# Antibody Fv substitutions against a PadR-family regulator

The target is a protein containing the N-terminal domain of PadR-family transcription regulators, and the sequence shown may be only one domain of it. The antibody Fv is modelled against a site that spans helices, strands and their connecting loops.

Target sequence: MVQRQLSSDLLRGHVDTMILKLLQSGDKYGYEISKLIYTNSNEQYEIKEATMYSSLKRLEKDGCIISYWGDATQGGRRKYYKITPIGEDTYTQNKNDWEQAKRILERLL

Starting Fv: VH: EVQLVQSGAEVKKPGESLKISCKGSGYSTDGLIIGWVRQMPGKGLEWMGIIGLSNGRARYSPSFQGQVTISADKSITTAYLQWSSLKASDTAMYYCARLSNTRGGPFDYWGQGTLVTVSS VL: DIVMTQTPLSSPVTLGQPASISCRSSQSLLGGNGVSFLSWLQQRPGQPPRLLIYKASTRFSGVPDRFSGSGAGTDFTLKISRVEAEDVGVYYCMQTGSSPYTFGGGTKVEIK

In silico complex, binder last:
Amino acid sequence: MVQRQLSSDLLRGHVDTMILKLLQSGDKYGYEISKLIYTNSNEQYEIKEATMYSSLKRLEKDGCIISYWGDATQGGRRKYYKITPIGEDTYTQNKNDWEQAKRILERLL
Amino acid sequence: EVQLVQSGAEVKKPGESLKISCKGSGYSTDGLIIGWVRQMPGKGLEWMGIIGLSNGRARYSPSFQGQVTISADKSITTAYLQWSSLKASDTAMYYCARLSNTRGGPFDYWGQGTLVTVSS
Amino acid sequence: DIVMTQTPLSSPVTLGQPASISCRSSQSLLGGNGVSFLSWLQQRPGQPPRLLIYKASTRFSGVPDRFSGSGAGTDFTLKISRVEAEDVGVYYCMQTGSSPYTFGGGTKVEIK
Repeated sequence: MVQRQLSSDLLRGHVDTMILKLLQSGDKYGYEISKLIYTNSNEQYEIKEATMYSSLKRLEKDGCIISYWGDATQGGRRKYYKITPIGEDTYTQNKNDWEQAKRILERLL
Repeated sequence: EVQLVQSGAEVKKPGESLKISCKGSGYSTDGLIIGWVRQMPGKGLEWMGIIGLSNGRARYSPSFQGQVTISADKSITTAYLQWSSLKASDTAMYYCARLSNTRGGPFDYWGQGTLVTVSS
Repeated sequence: DIVMTQTPLSSPVTLGQPASISCRSSQSLLGGNGVSFLSWLQQRPGQPPRLLIYKASTRFSGVPDRFSGSGAGTDFTLKISRVEAEDVGVYYCMQTGSSPYTFGGGTKVEIK
């Protein structure tokens, strides 16, 4: 969840798509994802841990990502996330939907 | 137990349409991804594409894009592979397999196969 | 597309002797934390494929321990320590590191 100034529903509604974008460049673990959202937003969006993991759970439930440990019995306590081909298609559709929404809002705002 | 049961063998003529099915049981559809694999007579395995049952989104191998349609009915845990106009070169065994959403390996369970024969 | 190259194409083996199958990918299959997204499948005559090994070396449930996988990145090996009659069939490697998913050309294991 965006902090006080950035508690806009607009940012929260795109967390799934932000995560999918990041995972296109390689598998990542949760802290790494939150850090990259922060740095790539020029330090303007600090995602709440609960919001991020809720998104990861939803993405995994939808088959957009999978998770894995480095060792099935002894993993280093880090759960990595990997985008699936379904997730790649979902990202493309979500990005296209955002671009359409942006054009609509520019006409009305 | 996890099972993937495919529809029965088909004998068709060129130009006919066909829709074959792959019904899953033994698990929730959450995160369930079904892939389709072709095996031409005497040949190896070819990945055709996959579909997520929870959202109905399909992704195709470039070799099969525009050649087939992959679809799903989440309410009965079923994926479909269909042709609008069959060719003799579509003669092959078609398998479905699932991708685990959390554990296990990719394509850990396979259907029994559907033999499609297209001849004039 | 990642090309998967298997060798040999055919592996005739005396019962009770080992067999070794190689798979090489044109690009690395490594993901996070050193995991390689390489699977081995077995297809017995007249049967659908079945999963033997995933993540390069993890044996799937119910697979006998005479099957083992090794390797990482681009070079992978499936070994059968002592070939039994039921091991006759075609073995495929498959990568799921990136789309499109791709298979090796297969290796036929047969009893000589």

All effects on binding described here, like the structures behind them, are computed predictions and have not been measured at the bench.

Numbering runs sequentially along each chain rather than following an antibody scheme. Binder residues are marked VH or VL, and unmarked residues belong to the target. Each mutant is built on and compared with the template, the best design so far.

## VL N33G

In the starting Fv, VL N33 in CDR-L1 rests against G70 and Y80. Replacing it with glycine is predicted to boost binding greatly, and this mutant becomes the template.

The glycine backbone hydrogen-bonds to Y68 and to the backbone of D71, while VL V35 loses contact with G70. Removing the side chain probably lets the loop sit close enough for main-chain pairing.

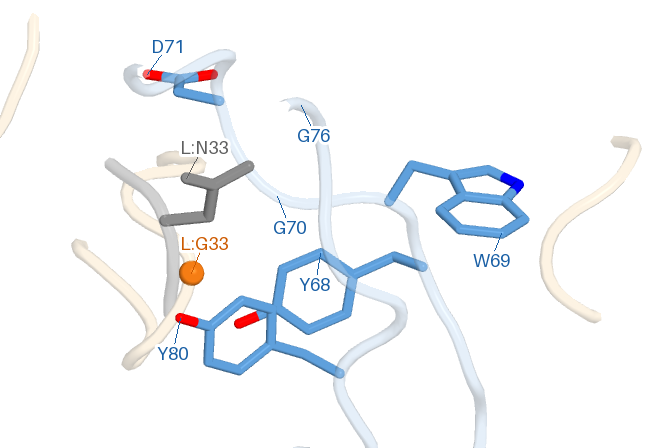
VL N33G near Y68, G70, D71 and Y80, with the old side chain gray, the new one orange and target residues blue. Dashes in these pictures mark polar contacts in a single prediction; a bond that most other predictions lack is treated as absent in the text.

## VH G52E and VL G33K

VH G52 in CDR-H2 only grazes I86, while VL G33 bonds through its backbone to Y68 and D71. With glutamate and lysine in their places, predicted affinity falls sharply, and the template stays.

No reliable bound structure emerges. Long, charged side chains may crowd these positions, but their separate effects are unknown.

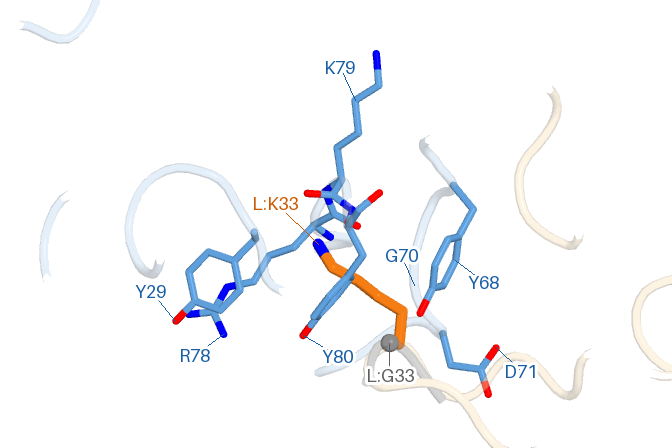
VL G33K laid onto the template's pose, near Y68, D71 and Y80.

## VL G97H and VL Y101F

In CDR-L3, the backbone of VL G97 hydrogen-bonds to K82, and VL Y101 lies against P85. The pair of substitutions is predicted to boost binding, and both are carried forward.

Histidine and phenylalanine keep those same contacts. In CDR-L1, backbone bonds from VL G32 to D27 and from VL G33 to Y68 disappear. The contacts do not explain the gain.

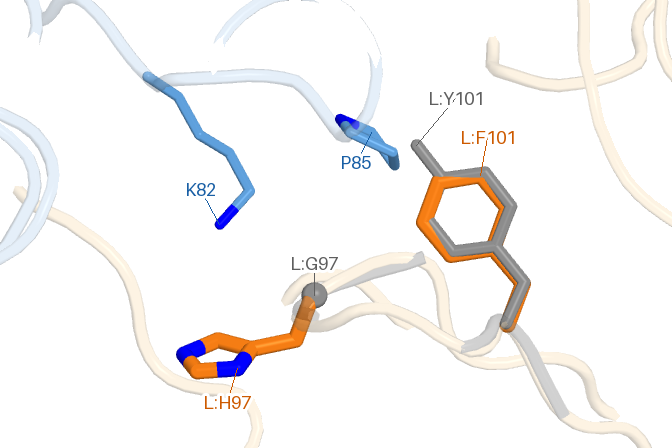
VL G97H and VL Y101F with K82 and P85.

## VL G33R and VL H97D

VL G33 pairs with the D71 backbone, and the main chain of VL H97 bonds to K82. Predicted affinity falls for this mutant, so neither substitution is kept.

VL R33 forms a salt bridge with E32, bonds to the D27 backbone and touches Y80. VL D97 adds a salt bridge with K82, and VH R59 replaces VH R57 as the partner of D89. However, the D71 pairing and the bond from VL G32 to Y68 are lost, which may outweigh the new charge pairs.

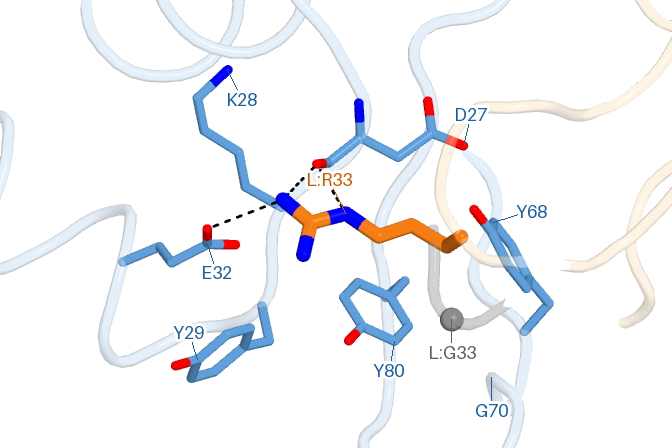
VL G33R with D27, E32, Y68 and Y80.

## VH G52A and VL F37L

VH G52 makes marginal contact with I86, and VL F37 in CDR-L1 sits against Y68 and K82. Predicted affinity rises, and the double mutant becomes the template.

VH A52 lightly brushes D62, G63 and I86, while VL L37 retains the ring's partners. VH R57 now hydrogen-bonds to Q93 instead of merely touching it. VH R59 settles against I86 and D89, giving up its bond to the P85 backbone and its E88 salt bridge. CDR-H2 may fit the helix better, though neither substitution can be credited alone.

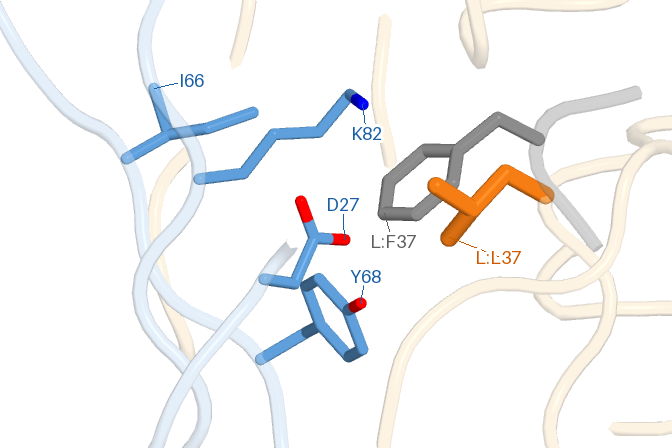
VL F37L with D27, I66, Y68 and K82.

## VH R59K and VH T102I

VH R59 in CDR-H2 lies along P85, I86 and D89, forming a salt bridge with the last. VH T102 in CDR-H3 pairs with the S67 backbone and touches W69 and K79. Predicted binding is essentially unchanged, and the template is retained.

Lysine reproduces the arginine's contacts. Isoleucine keeps those of threonine and adds packing against S67 and Y68, with no net benefit for the pair.

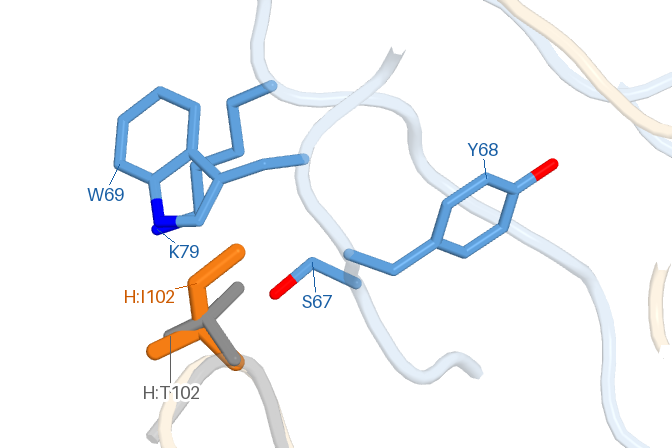
VH T102I with S67, Y68, W69 and K79.

## VH R59Y

This substitution puts an aromatic ring where VH R59 contacts P85, I86 and D89. Predicted affinity holds about level, and the arginine stays.

Tyrosine leans on P85 and D89 without the salt bridge or the I86 contact. A positive charge therefore seems dispensable here if the side chain still covers the helix surface.

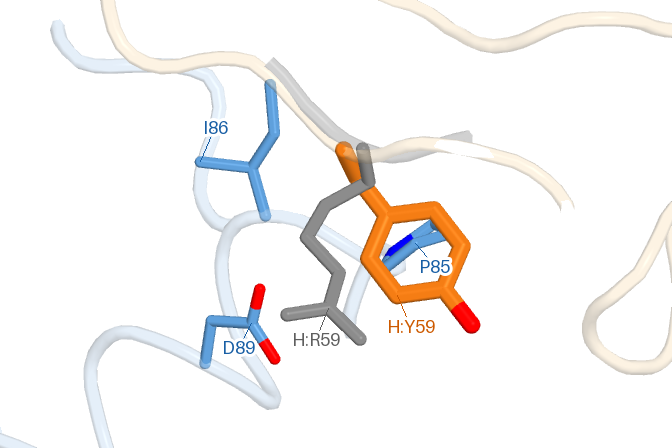
VH R59Y with P85, I86 and D89.

## VH G31N and VL F101R

VH G31 in CDR-H1 pairs with the K61 backbone, and VL F101 covers P85. These substitutions are predicted to diminish binding and are dropped.

VH N31 touches K61 without the backbone bond, and VL R101 finds no stable partner. VH S54 gains contacts with K61 and D62, and VH N101 with I66, but VH D30, VH N55 and VH T102 lose theirs with K61, D62 and K79, respectively. Disturbed backbone bonding, lost proline packing or both may be responsible.

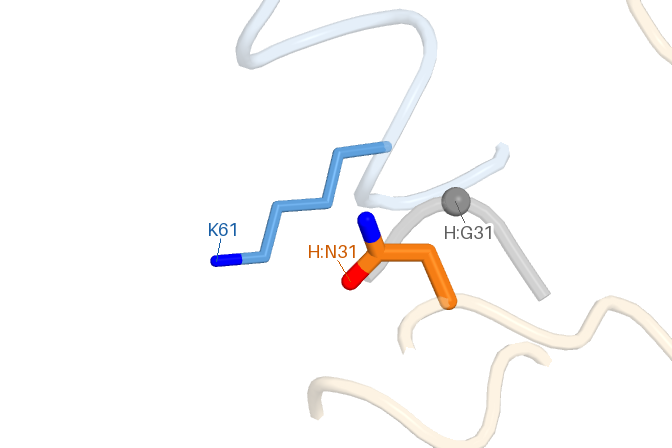
VH G31N beside K61, with the template laid onto the mutant's pose.

## VH A52N and VL L37H

VH A52 skims D62, G63 and I86, while VL L37 rests on Y68 and K82. With polar residues at both positions, predicted affinity falls, and the template stands.

VH N52 hydrogen-bonds to the backbones of K61 and D62. VL H37 keeps the packing and bonds to D27 and Y68, while VH T102 loses K79. The added bonds may not repay the cost of stripping water from these polar groups.

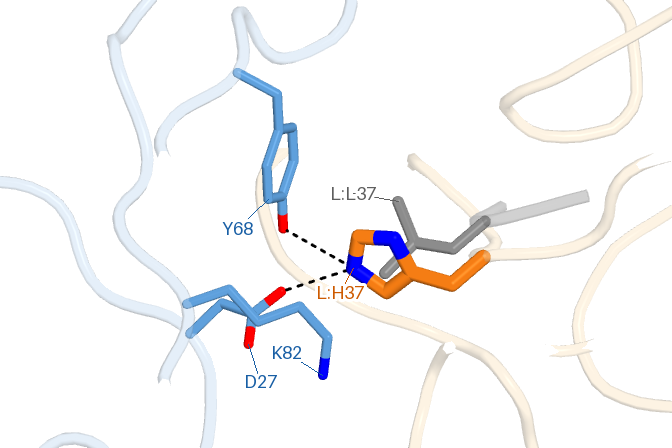
VL L37H with D27, Y68 and K82.

## VL G32H and VL V35K

In CDR-L1, the VL G32 backbone bonds to Y68, and VL V35 contacts Y68 and G70. This pair is predicted to diminish binding severely and is not kept.

VL H32 lies against G26 and D27, and VL K35 forms a salt bridge with D71. Their former contacts vanish, as does the bond from VL G33 to Y80. VH contacts also shift, with VH R57 losing its bond to Q93. The larger residues probably displace the loop from its close fit around Y68.

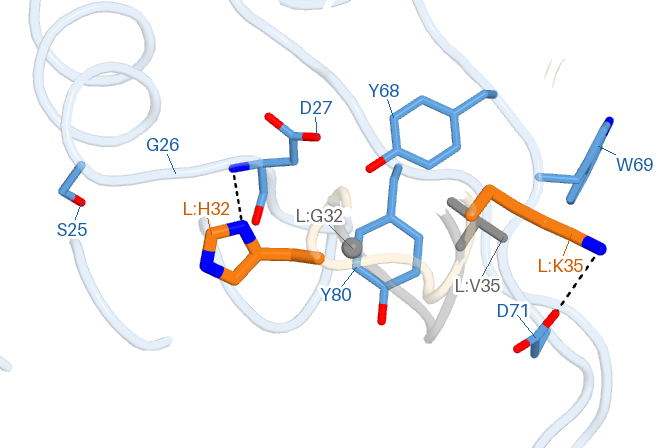
VL G32H and VL V35K with G26, D27, Y68 and D71.

## VH R57L

VH R57 in CDR-H2 lies against I86 and T90, forms a salt bridge with D89, and hydrogen-bonds to T90 and Q93. Predicted affinity falls with leucine, so arginine is retained.

Only the I86 contact survives. As the sole substitution, it points to the value of arginine's reach and polar tip along this helix.

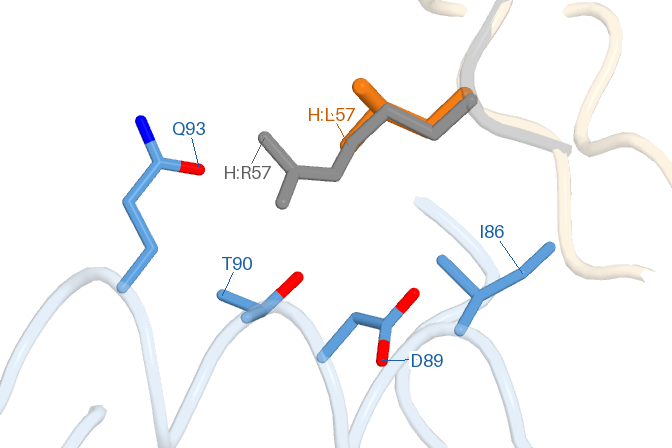
VH R57L with I86, D89, T90 and Q93.

## VH A52Q and VL G33K

VH A52 sits just within reach of D62, G63 and I86, and the VL G33 backbone bonds to D71 and Y80. Predicted affinity falls steeply, leaving the template in place.

The mutant cannot be placed on the target with confidence. This echoes VH G52E with VL G33K and again suggests crowding, although the shared lysine could account for both results.

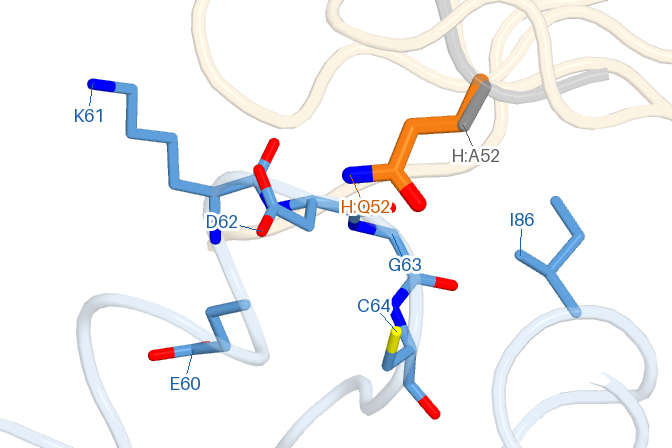
VH A52Q laid onto the template's pose, near K61, D62, G63 and I86.

## VL F101Y

VL F101, which rests on P85, returns to the starting tyrosine. Predicted binding is about the same, and the template keeps phenylalanine.

Either ring covers P85, so the hydroxyl appears unimportant. This suggests that VL G97H supplied the earlier CDR-L3 gain, though the template has since changed.

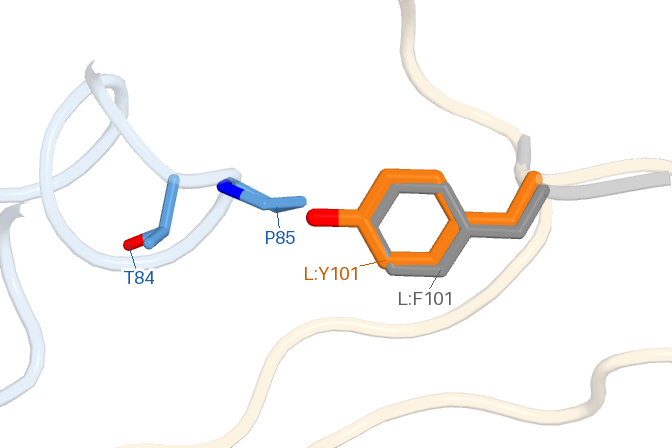
VL F101Y with T84 and P85.

## VL L37I and VL S99G

VL L37 contacts Y68 and K82, and VL S99 in CDR-L3 touches P85. There is no clear change in predicted affinity, and neither substitution is adopted.

Isoleucine keeps both partners, glycine scarcely reaches P85, and VL H97 gains a hydrogen bond to K82. Either aliphatic side chain seems to suit VL position 37, and the serine contact may be minor or compensated.

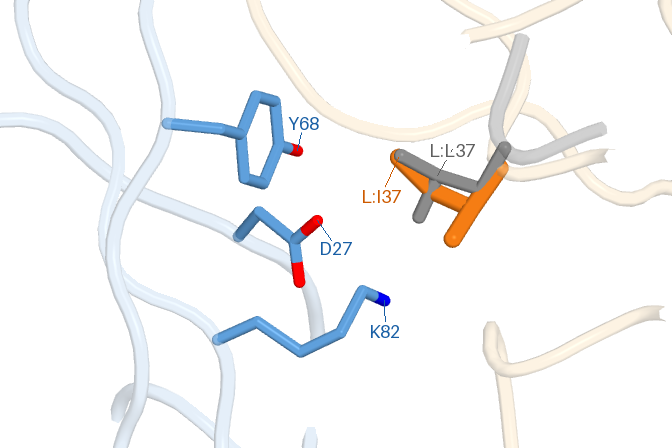
VL L37I with D27, Y68 and K82.

## VH I33Y and VL G31F

VH I33 in CDR-H1 sits on G63, while VL G31 in CDR-L1 has only glancing contact with D27 and Y68. Aromatic residues at both positions are predicted to diminish binding greatly, and the template is unchanged.

The modelled complex is too uncertain to interpret. One or both rings may be too bulky for the available space.

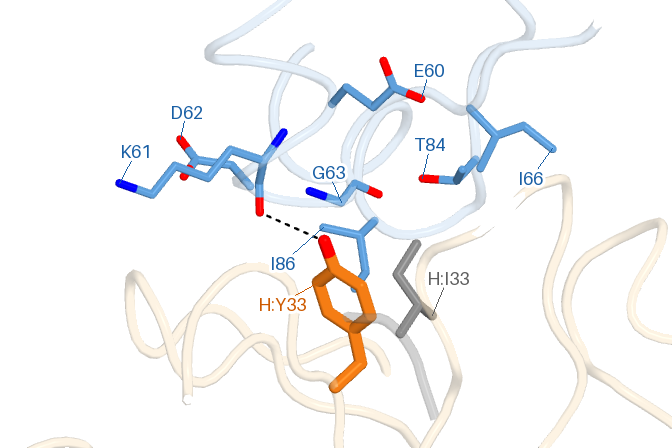
VH I33Y laid onto the template's pose, near G63, I66, T84 and I86.

## VH D30I and VL S99R

VH D30 in CDR-H1 lies against K61, and VL S99 against P85. Predicted affinity falls, and the mutant is set aside.

VH I30 makes no consistent target contact, whereas VL R99 keeps P85 and adds packing and a salt bridge with E88. Losing an acidic residue beside K61 may cost more than the arginine provides, but the effects are not separated.

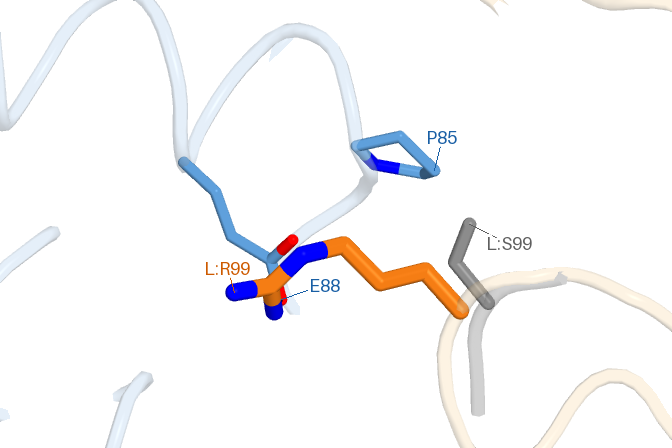
VL S99R with P85 and E88.

## The best design

The best design overall carries VH G52A together with VL N33G, VL F37L, VL G97H and VL Y101F. Its predicted binding is far better than that of the starting Fv, and its interface is modelled with confidence.

Final Fv: VH: EVQLVQSGAEVKKPGESLKISCKGSGYSTDGLIIGWVRQMPGKGLEWMGIIALSNGRARYSPSFQGQVTISADKSITTAYLQWSSLKASDTAMYYCARLSNTRGGPFDYWGQGTLVTVSS VL: DIVMTQTPLSSPVTLGQPASISCRSSQSLLGGGGVSLLSWLQQRPGQPPRLLIYKASTRFSGVPDRFSGSGAGTDFTLKISRVEAEDVGVYYCMQTHSSPFTFGGGTKVEIK

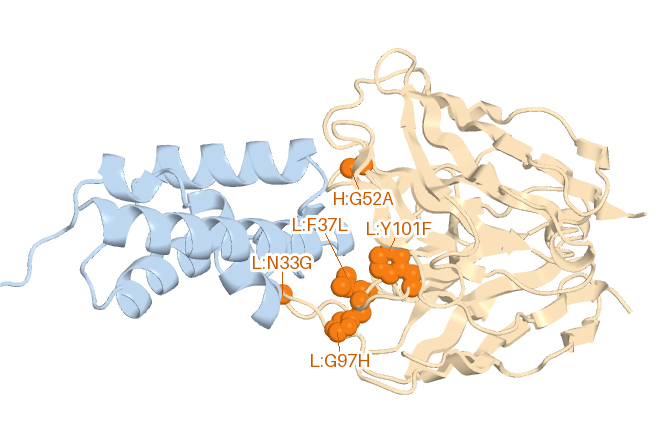
The final complex, with the target pale blue, the binder pale orange and side chains that differ from the start as orange spheres.

## What this target wants from a binder

Around Y68, D71 and Y80, the predictions favor a compact CDR-L1 that bonds through its backbone. Glycine at VL 33 has the clearest support, accompanied by glycine at VL 32 and modest hydrophobic side chains at VL 35 and VL 37. Backbone bonds also link VH G31 to K61, VH T102 to S67 and VL H97 to K82.

Along the helix from P85 to Q93, they favor arginine at VH 57 and an aromatic ring at VL 101. VH 59 is more tolerant, accepting arginine, lysine or tyrosine. Near K61 to G63, the preferred design has a small residue at VH 52 and retains VH D30 and VH I33, though this evidence comes from paired substitutions.

The predictions argue against long or bulky side chains at VL 31 to 33, VH 33 and VH 52. They also disfavor gaining salt bridges or side-chain hydrogen bonds at the expense of backbone pairing and close nonpolar packing.